The target is Peptidase M15A from Burkholderiales: MPESPPPDIQLAPHFRLSELVISPSGERAGLRNEPQATQVRNLRRTAQWLETLRGALGCPITVLSGYRSPAVNKLVGGSNQSAHLRGLAADFIAPAFGSPRAVCERVLSLGLSFDKLMFDQLIYEGSWVHVGLAEVGAPMRNQVLTAVFAKGVPTQYRAGLV

The starting binder is a nanobody, numbered sequentially along its chain: QLQLVESGGGLVQAGGSLRLSCTASGFTLYMGWFRQGPGKEREFVASIDGIGGSTNYADSVKGRFTISRDNAKNTLYLQMNSLKSEDTAVYYCAATTEPGYVAGLEDYVSLYWGKGTRVTVSS

Predicted structure:
């Protein structure tokens, strides 16, 4: 008999590895979405970022996407430069707190409180929030973007929360 | 696996109204309605985003149909008013649970589908 599957890894008090590797479309397409040790280390940083935000929001965060393997990233139309490929990004919502825009506003206000919640990239995606972190040792850009989706064209990004 | 169950279909006279419901077995990000009339391809009807109420409608139903959702009950609604014979179709609930980089629900790579509920509009 094969051994039991390995236990799910607790990355932060309220975030497990399984939540940060979720990919329903990848599963339906039969694609593996298994991070390597380097990406797991990065996901721990991303999970701790989410944990800090969760504490400030006072309510749960639902992760919609975290690590993406190259195959999963291609399937969903992600950039080949996506921080999701490195475990340095998460797409999420916090419905009990409010809209994705309200979440973005809270993240920005926390950043103004001296390094409380720093990011490389924060994107208001309309129906969700994207956060990206820089590699260990690299400076954070503090980039804020708003995604614009239009039929038949690649996603466009506008500077700021608009 | 997310399950979607439609209800509320039936026979209604032209000019009448009908309300469809769709209950999801769990979290959904975007939800919407599609329909397939006799001898026709399935077509988009309406969609609504996960928490917010941003809605989109096909031109053929704009002003007559209203999409809404109750997130606490994981339930999607379609209020159909001023029904016409061309609204006769099987109506399908559709949903996604993950981010997509597309403008509309109809362009998502992978959607979950209900089994459909039949609406017949008699003259």
């Amino acid at each position: 008999m094969p051994e039991s599957p390995p236990p799910d890894i607790q990355l932060a008090p309220h975030f497990r590895l399984s939540e940060l590797v979720i990919s329903p479309s990848g599963e339906r397409a039969g694609l593996r979405n298994e991070p390597q040790a380097t990406q797991v280390r990065n996901l721990r940083r991303t999970a701790q970022w989410l944990e800090t935000l969760r504490g400030a929001l006072g309510c749960p965060i639902t992760v919609l996407s975290g690590y993406r393997s190259p195959a999963v990233n291609k399937l969903v139309g992600g950039s080949n430069q996506s921080a999701h490929l490195r475990g340095l990004a998460a797409d999420f919502i916090a419905p009990a707190f409010g809209s994705p825009r309200a979440v973005c506003e809270r993240v920005l206000s926390l950043g103004l409180s001296f390094d409380k919640l720093m990011f490389d990239q924060l994107i208001y995606e309309g129906s969700w929030v994207h956060v990206g972190l820089a590699e260990v040792g690299a400076p954070m850009r503090n980039q804020v973007l708003t995604a614009v989706f239009a039929k038949g064209v690649p996603t466009q990004y506008r500077a700021g929360l608009v | 696996q997310l399950q979607l169950v439609e209800s509320g279909g039936g026979l209604v006279q032209a000019g009448g109204s009908l309300r469809l419901s769709c209950t999801a077995s769990g979290f959904t990000l975007y939800m919407g309605w599609f329909r397939q009339g006799p001898g026709k391809e399935r077509e988009f009807v309406a969609s609504i985003d996960g928490i917010g109420g941003s809605t989109n409608y096909a031109d053929s139903v704009k002003g007559r149909f209203t999409i809404s959702r109750d997130n606490a009950k994981n339930t999607l609604y379609l209020q159909m008013n001023s029904l016409k014979s061309e609204d006769t179709a099987v109506y399908y609930c559709a949903a996604t649970t993950e981010p997509g980089y597309v403008a509309g629900l109809e362009d998502y790579v992978s959607l979950y589908w209900g089994k459909g509920t039949r609406v017949t509009v008699s003259s």

All structures here are computed rather than measured, so read every effect on binding as a prediction.

Problem: How do L29M and A103Y alter the way the binder recognises the target?

Solution: Predicted recognition worsens, so the starting design stays. Met29 keeps leucine's contacts with target Leu64 and Trp128 and adds Ser127. Tyr103 reaches target Phe149 as well as Ala150 and Lys151. Both larger side chains touch more of the target, so the contacts don't explain the decline.

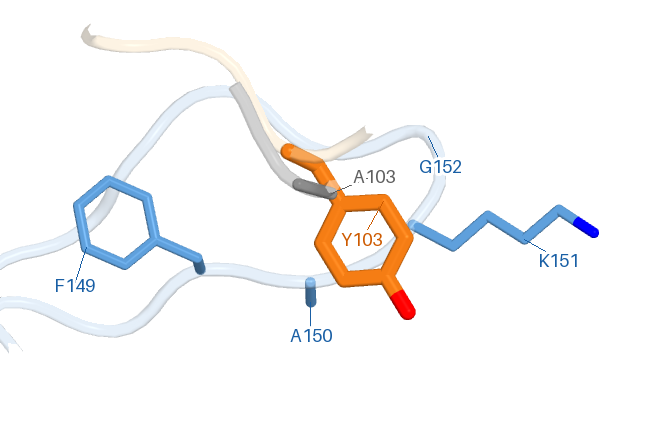
A103Y beside target Phe149, Ala150 and Lys151, with the old side chain gray, the new one orange and target residues blue. Throughout, dashed lines are the polar contacts of just the one model drawn; the text goes by what most predictions agree on, which may be fewer bonds.

Problem: Which binds more strongly, the variant with T97R and Y101A or the best design so far?

Solution: The best design so far, by a large predicted margin. Binder Tyr101 hydrogen-bonds to target Arg68 and rests against Val76, Gly77 and Phe149. Alanine manages only a Gly77 contact and a backbone hydrogen bond with Val76. Losing the ring is a likely cost, though binder Arg97, at the fringe of the interface, may also hurt.

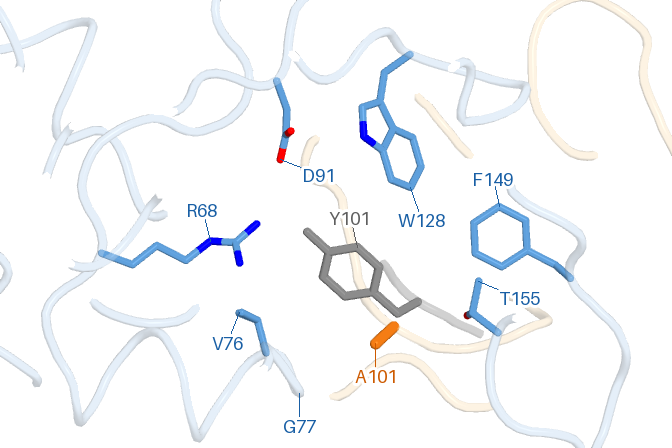
Y101A among target Arg68, Val76, Gly77 and Phe149.

Problem: Up, down or flat: where does binding go after G100Q and S110D?

Solution: Up, in the prediction, and both edits are carried forward. Binder Ser110 hydrogen-bonds to target Arg28, and the negatively charged aspartate turns that link into a salt bridge. Gln100 settles against target Val76, which glycine does not reach. Either change could account for the gain.

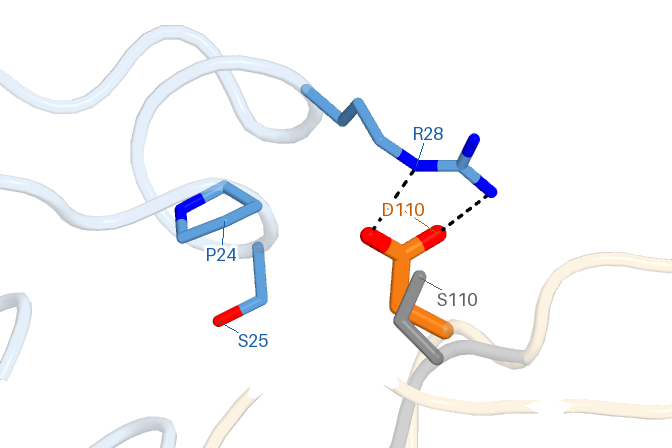
S110D near target Pro24, Ser25 and Arg28.

Problem: Are Y108T and D110N together favourable or unfavourable for binding?

Solution: Unfavourable, as modelled, and neither is kept. Asn110 resembles aspartate in shape but lacks its charge, and the salt bridge to target Arg28 gives way to a backbone hydrogen bond. Thr108 loses tyrosine's glancing contact with target Trp128, and packing on target Leu75 and Val76 thins elsewhere. The missing charge plausibly explains part of the drop.

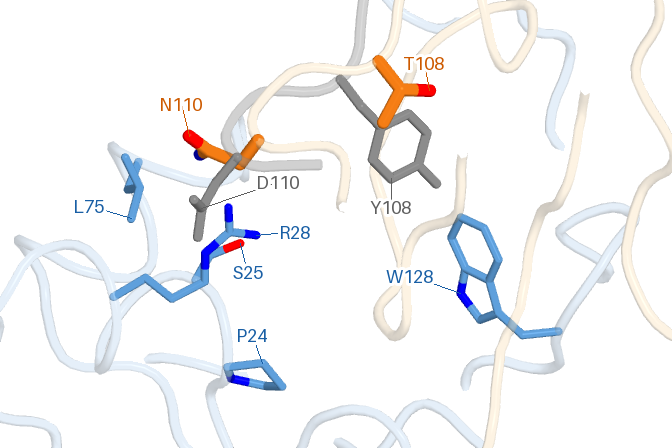
D110N and Y108T with target Ser25, Arg28, Leu75 and Trp128.

Problem: What do Y101E and A103W do to recognition of the target?

Solution: Recognition is predicted to worsen, and the pair is dropped. Glu101 forms a salt bridge with target Arg68 but gives up most of tyrosine's packing. Trp103 adds target Phe149, while binder Asp107 loses its salt bridge to target Lys151. The new contacts apparently fail to cover the losses.

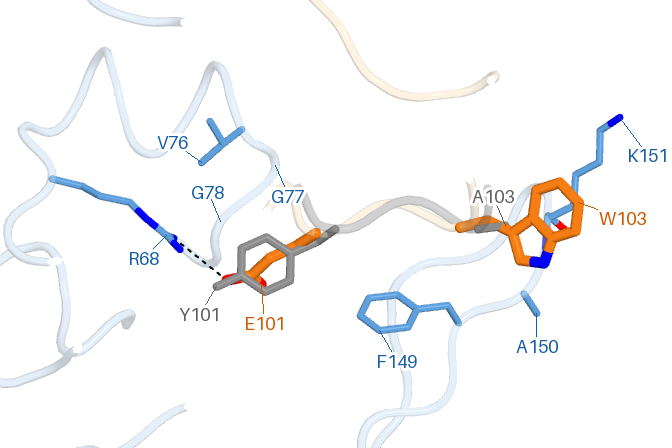
Y101E and A103W with target Arg68, Val76, Phe149 and Lys151.

Problem: How does the variant with Y30F and V109A rank against the best design so far?

Solution: They look equivalent in predicted binding, so nothing is carried forward. Without the hydroxyl, Phe30 still touches target Ser127 but cannot hydrogen-bond to it. Ala109 only grazes target Leu75, where valine makes firmer contact. Neither lost interaction seems essential.

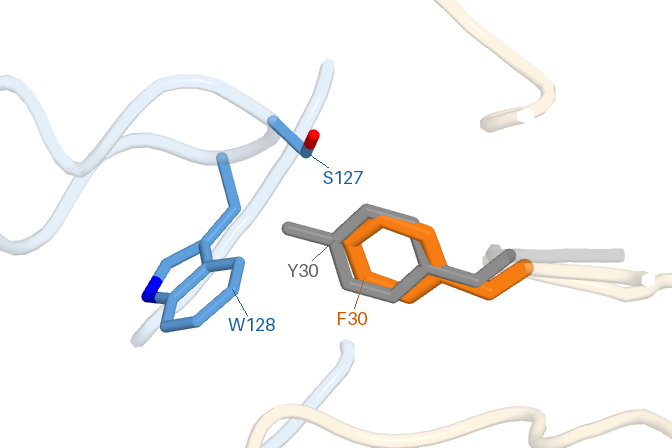
Y30F beside target Ser127 and Trp128.

Problem: Does binding go up, go down or stay flat with Y30K and G52V?

Solution: Predicted binding goes up, and both edits join the design. Lys30 trades tyrosine's hydrogen bond and packing at target Ser127 for a faint touch, while Val52 just brushes target Pro100 and Gly126. Elsewhere, binder Ala103 gains target Phe149 and binder Ile51 loses target Pro95. These shifts offer no clear explanation.

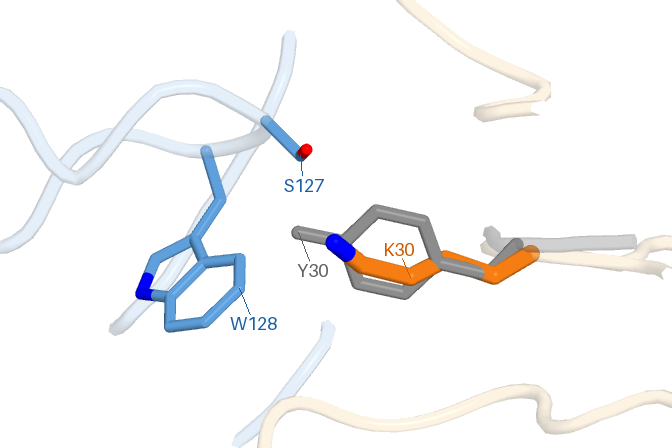
Y30K next to target Ser127 and Trp128.

Problem: Is the combination of F27V and I51V favourable or unfavourable?

Solution: Unfavourable for predicted binding, so it is set aside. Binder Phe27 lies on a hydrophobic patch formed by target Leu64 and Ile93, and the shorter valine loses touch with it. Val51 keeps isoleucine's contacts with target Ile93 and Pro100. That makes the lost ring the likelier cause, although it is not tested alone.

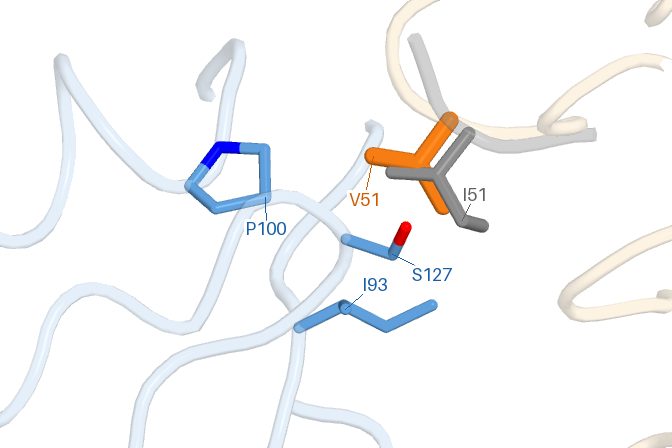
I51V near target Ile93, Pro100 and Ser127.

Problem: How does recognition change with E98N and Y101F?

Solution: It worsens sharply in the model, and both edits are discarded. Binder Glu98 hydrogen-bonds to both the backbone and side chain of target Ser25, whereas asparagine keeps only the side-chain bond. Phe101 packs broadly but has no hydroxyl to offer target Arg68. Losing polar links at two sites may explain the size of the fall.

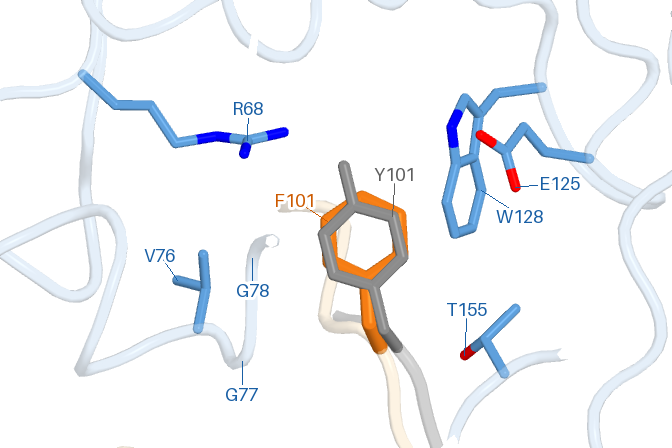
Y101F among target Arg68, Val76, Gly77 and Trp128.

Problem: Which is the stronger binder, the best design so far or its variant with T97S and E106R?

Solution: The best design so far is predicted to be stronger, and it stays. Binder Glu106 forms a salt bridge with target Lys151, and arginine puts a positive charge beside that positive lysine. Ser97, like threonine, only skims target Pro24 and Leu64, so the charge reversal is the more natural suspect.

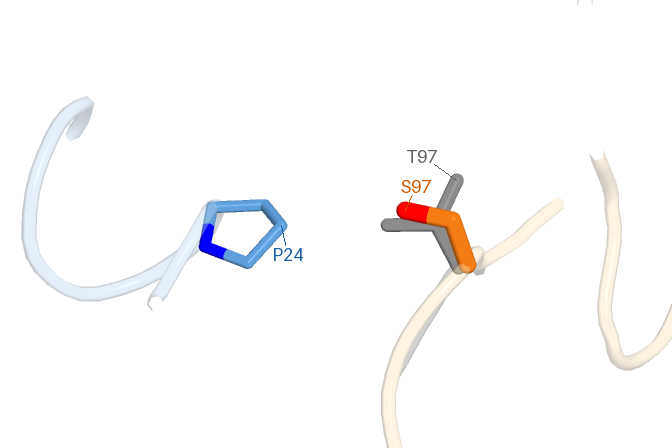
T97S near target Pro24.

Problem: Is binding up, down or flat after P99T and Y112R?

Solution: Down, as computed, so neither edit stays. Thr99 preserves proline's contacts with target Leu64, Asp91 and Trp128 and adds a hydrogen bond to Asp91. Arg112 lies against target Arg28, as tyrosine does, but brings a like charge, and binder Leu111 loses its backbone hydrogen bond there. Repulsion may outweigh the added bond, and proline's rigidity may be missed too.

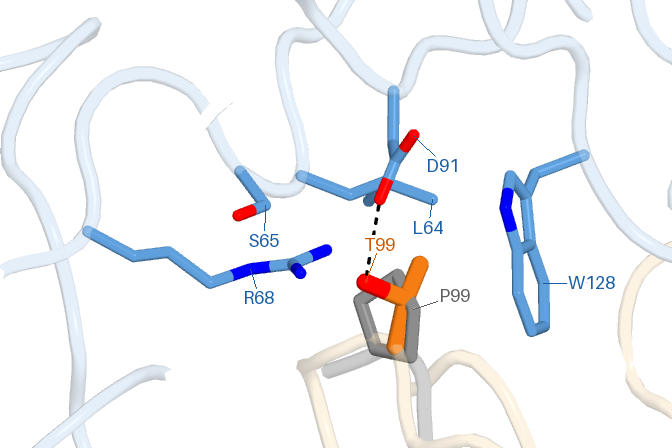
P99T among target Leu64, Asp91 and Trp128.

Problem: Do E98A and Y108R favour or disfavour binding?

Solution: They are predicted to disfavour it and are left behind. Ala98 cannot make glutamate's hydrogen bonds to target Ser25, and Arg108 finds no lasting partner. The salt bridge between binder Asp110 and target Arg28 also disappears, along with some hydrophobic packing, suggesting a disturbance beyond the edited sites.

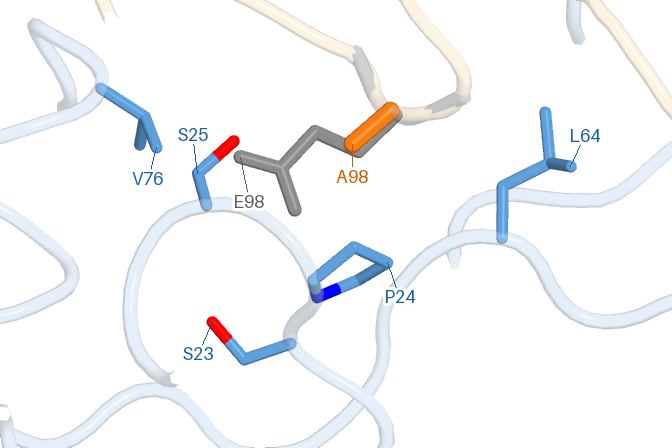
E98A beside target Ser23, Pro24 and Ser25.

Problem: How do D49Y and T97K affect recognition?

Solution: Modelled recognition becomes far worse, and the pair is rejected. Binder Asp49 hydrogen-bonds to target Ser127; tyrosine bonds to that residue's backbone instead and adds packing there and on target Pro100. Lys97 hardly meets the target. Elsewhere, binder Ile51 loses target Ile93, and binder Leu111 its bond to target Arg28. The contacts don't readily explain so large a drop, but the echo of T97R suggests that a long, positive side chain fits poorly at 97.

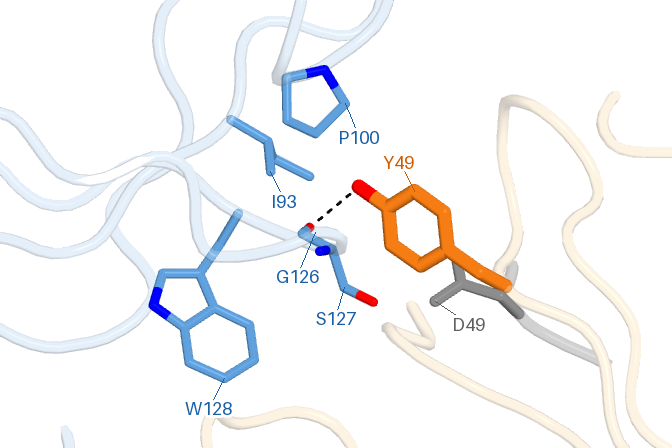
D49Y near target Pro100, Gly126 and Ser127.

Problem: Where does the variant with G50S and T96V rank against the best design so far?

Solution: The variant appears stronger in the prediction, and both edits are kept. Neither position makes lasting contact with the target, before or after. Binder Gln1 now meets target Arg28 and binder Lys30 hydrogen-bonds to target Ser127, while binder Leu29 leaves target Leu64. The benefit may be indirect, perhaps through how the binding loops sit.

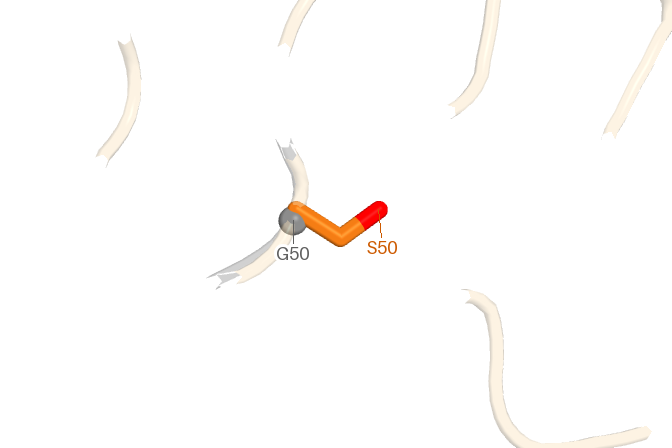
G50S, with no target residue close enough to be drawn.

Problem: Up, down or flat: what happens to binding with P99V and Y101F?

Solution: Predicted binding goes down, and the edits are not adopted. Val99 keeps target Leu64 and Trp128 but loses Asp91. Phe101 gains target Trp128 but loses the Arg68 hydrogen bond and the packing on Arg68 and Val76. A new hydrogen bond from binder Glu98 to target Ser23 apparently does not compensate.

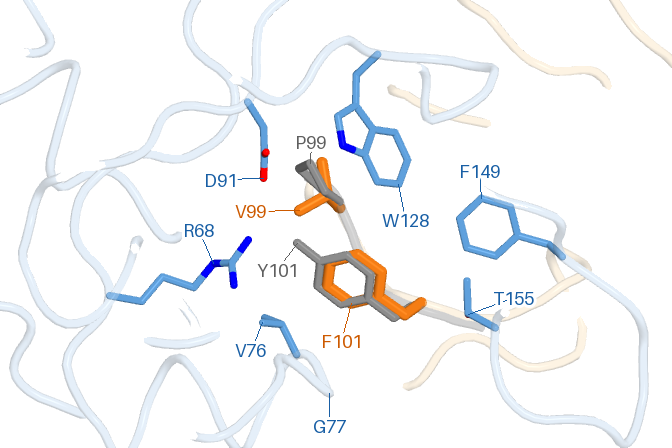
Y101F and P99V with target Arg68, Val76, Asp91 and Trp128.

The best design overall carries Y30K, G50S, G52V, T96V, G100Q and S110D, and is predicted to bind far better than the start, with a confidently modelled interface: QLQLVESGGGLVQAGGSLRLSCTASGFTLKMGWFRQGPGKEREFVASIDSIVGSTNYADSVKGRFTISRDNAKNTLYLQMNSLKSEDTAVYYCAAVTEPQYVAGLEDYVDLYWGKGTRVTVSS

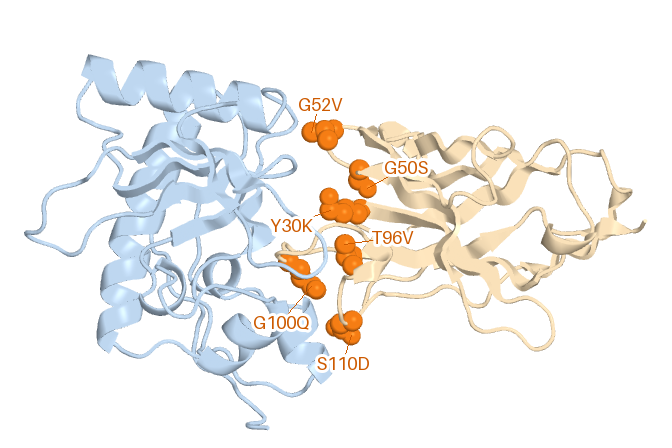
The whole final complex, with the target pale blue, the binder pale orange and side chains that differ from the start as orange spheres.

So what does this target want? The predictions favour an interface carried mainly by the binder's long third loop. Glu98 supplies hydrogen bonds to target Ser25, and Pro99 fits against target Leu64, Asp91 and Trp128. Tyr101 offers a ring for packing and a hydroxyl for target Arg68. Outside that loop, aromatic Phe27 covers target Leu64 and Ile93. Every trial replacing one of these binder residues fares worse, although the edits always come in pairs, so individual roles remain inferences.

The predictions also favour acidic side chains facing the target's positive ones: Asp110 at target Arg28, and Glu106 and Asp107 near target Lys151, though only Asp107 holds that bridge in the final model. Gln100 adds packing on target Val76, while the edits kept at binder positions 30, 50, 52 and 96 have less obvious roles. The things to avoid appear to be positive charge at binder positions 97, 106 and 112, and trading away the hydrogen bonds at 98 and 101 for extra packing.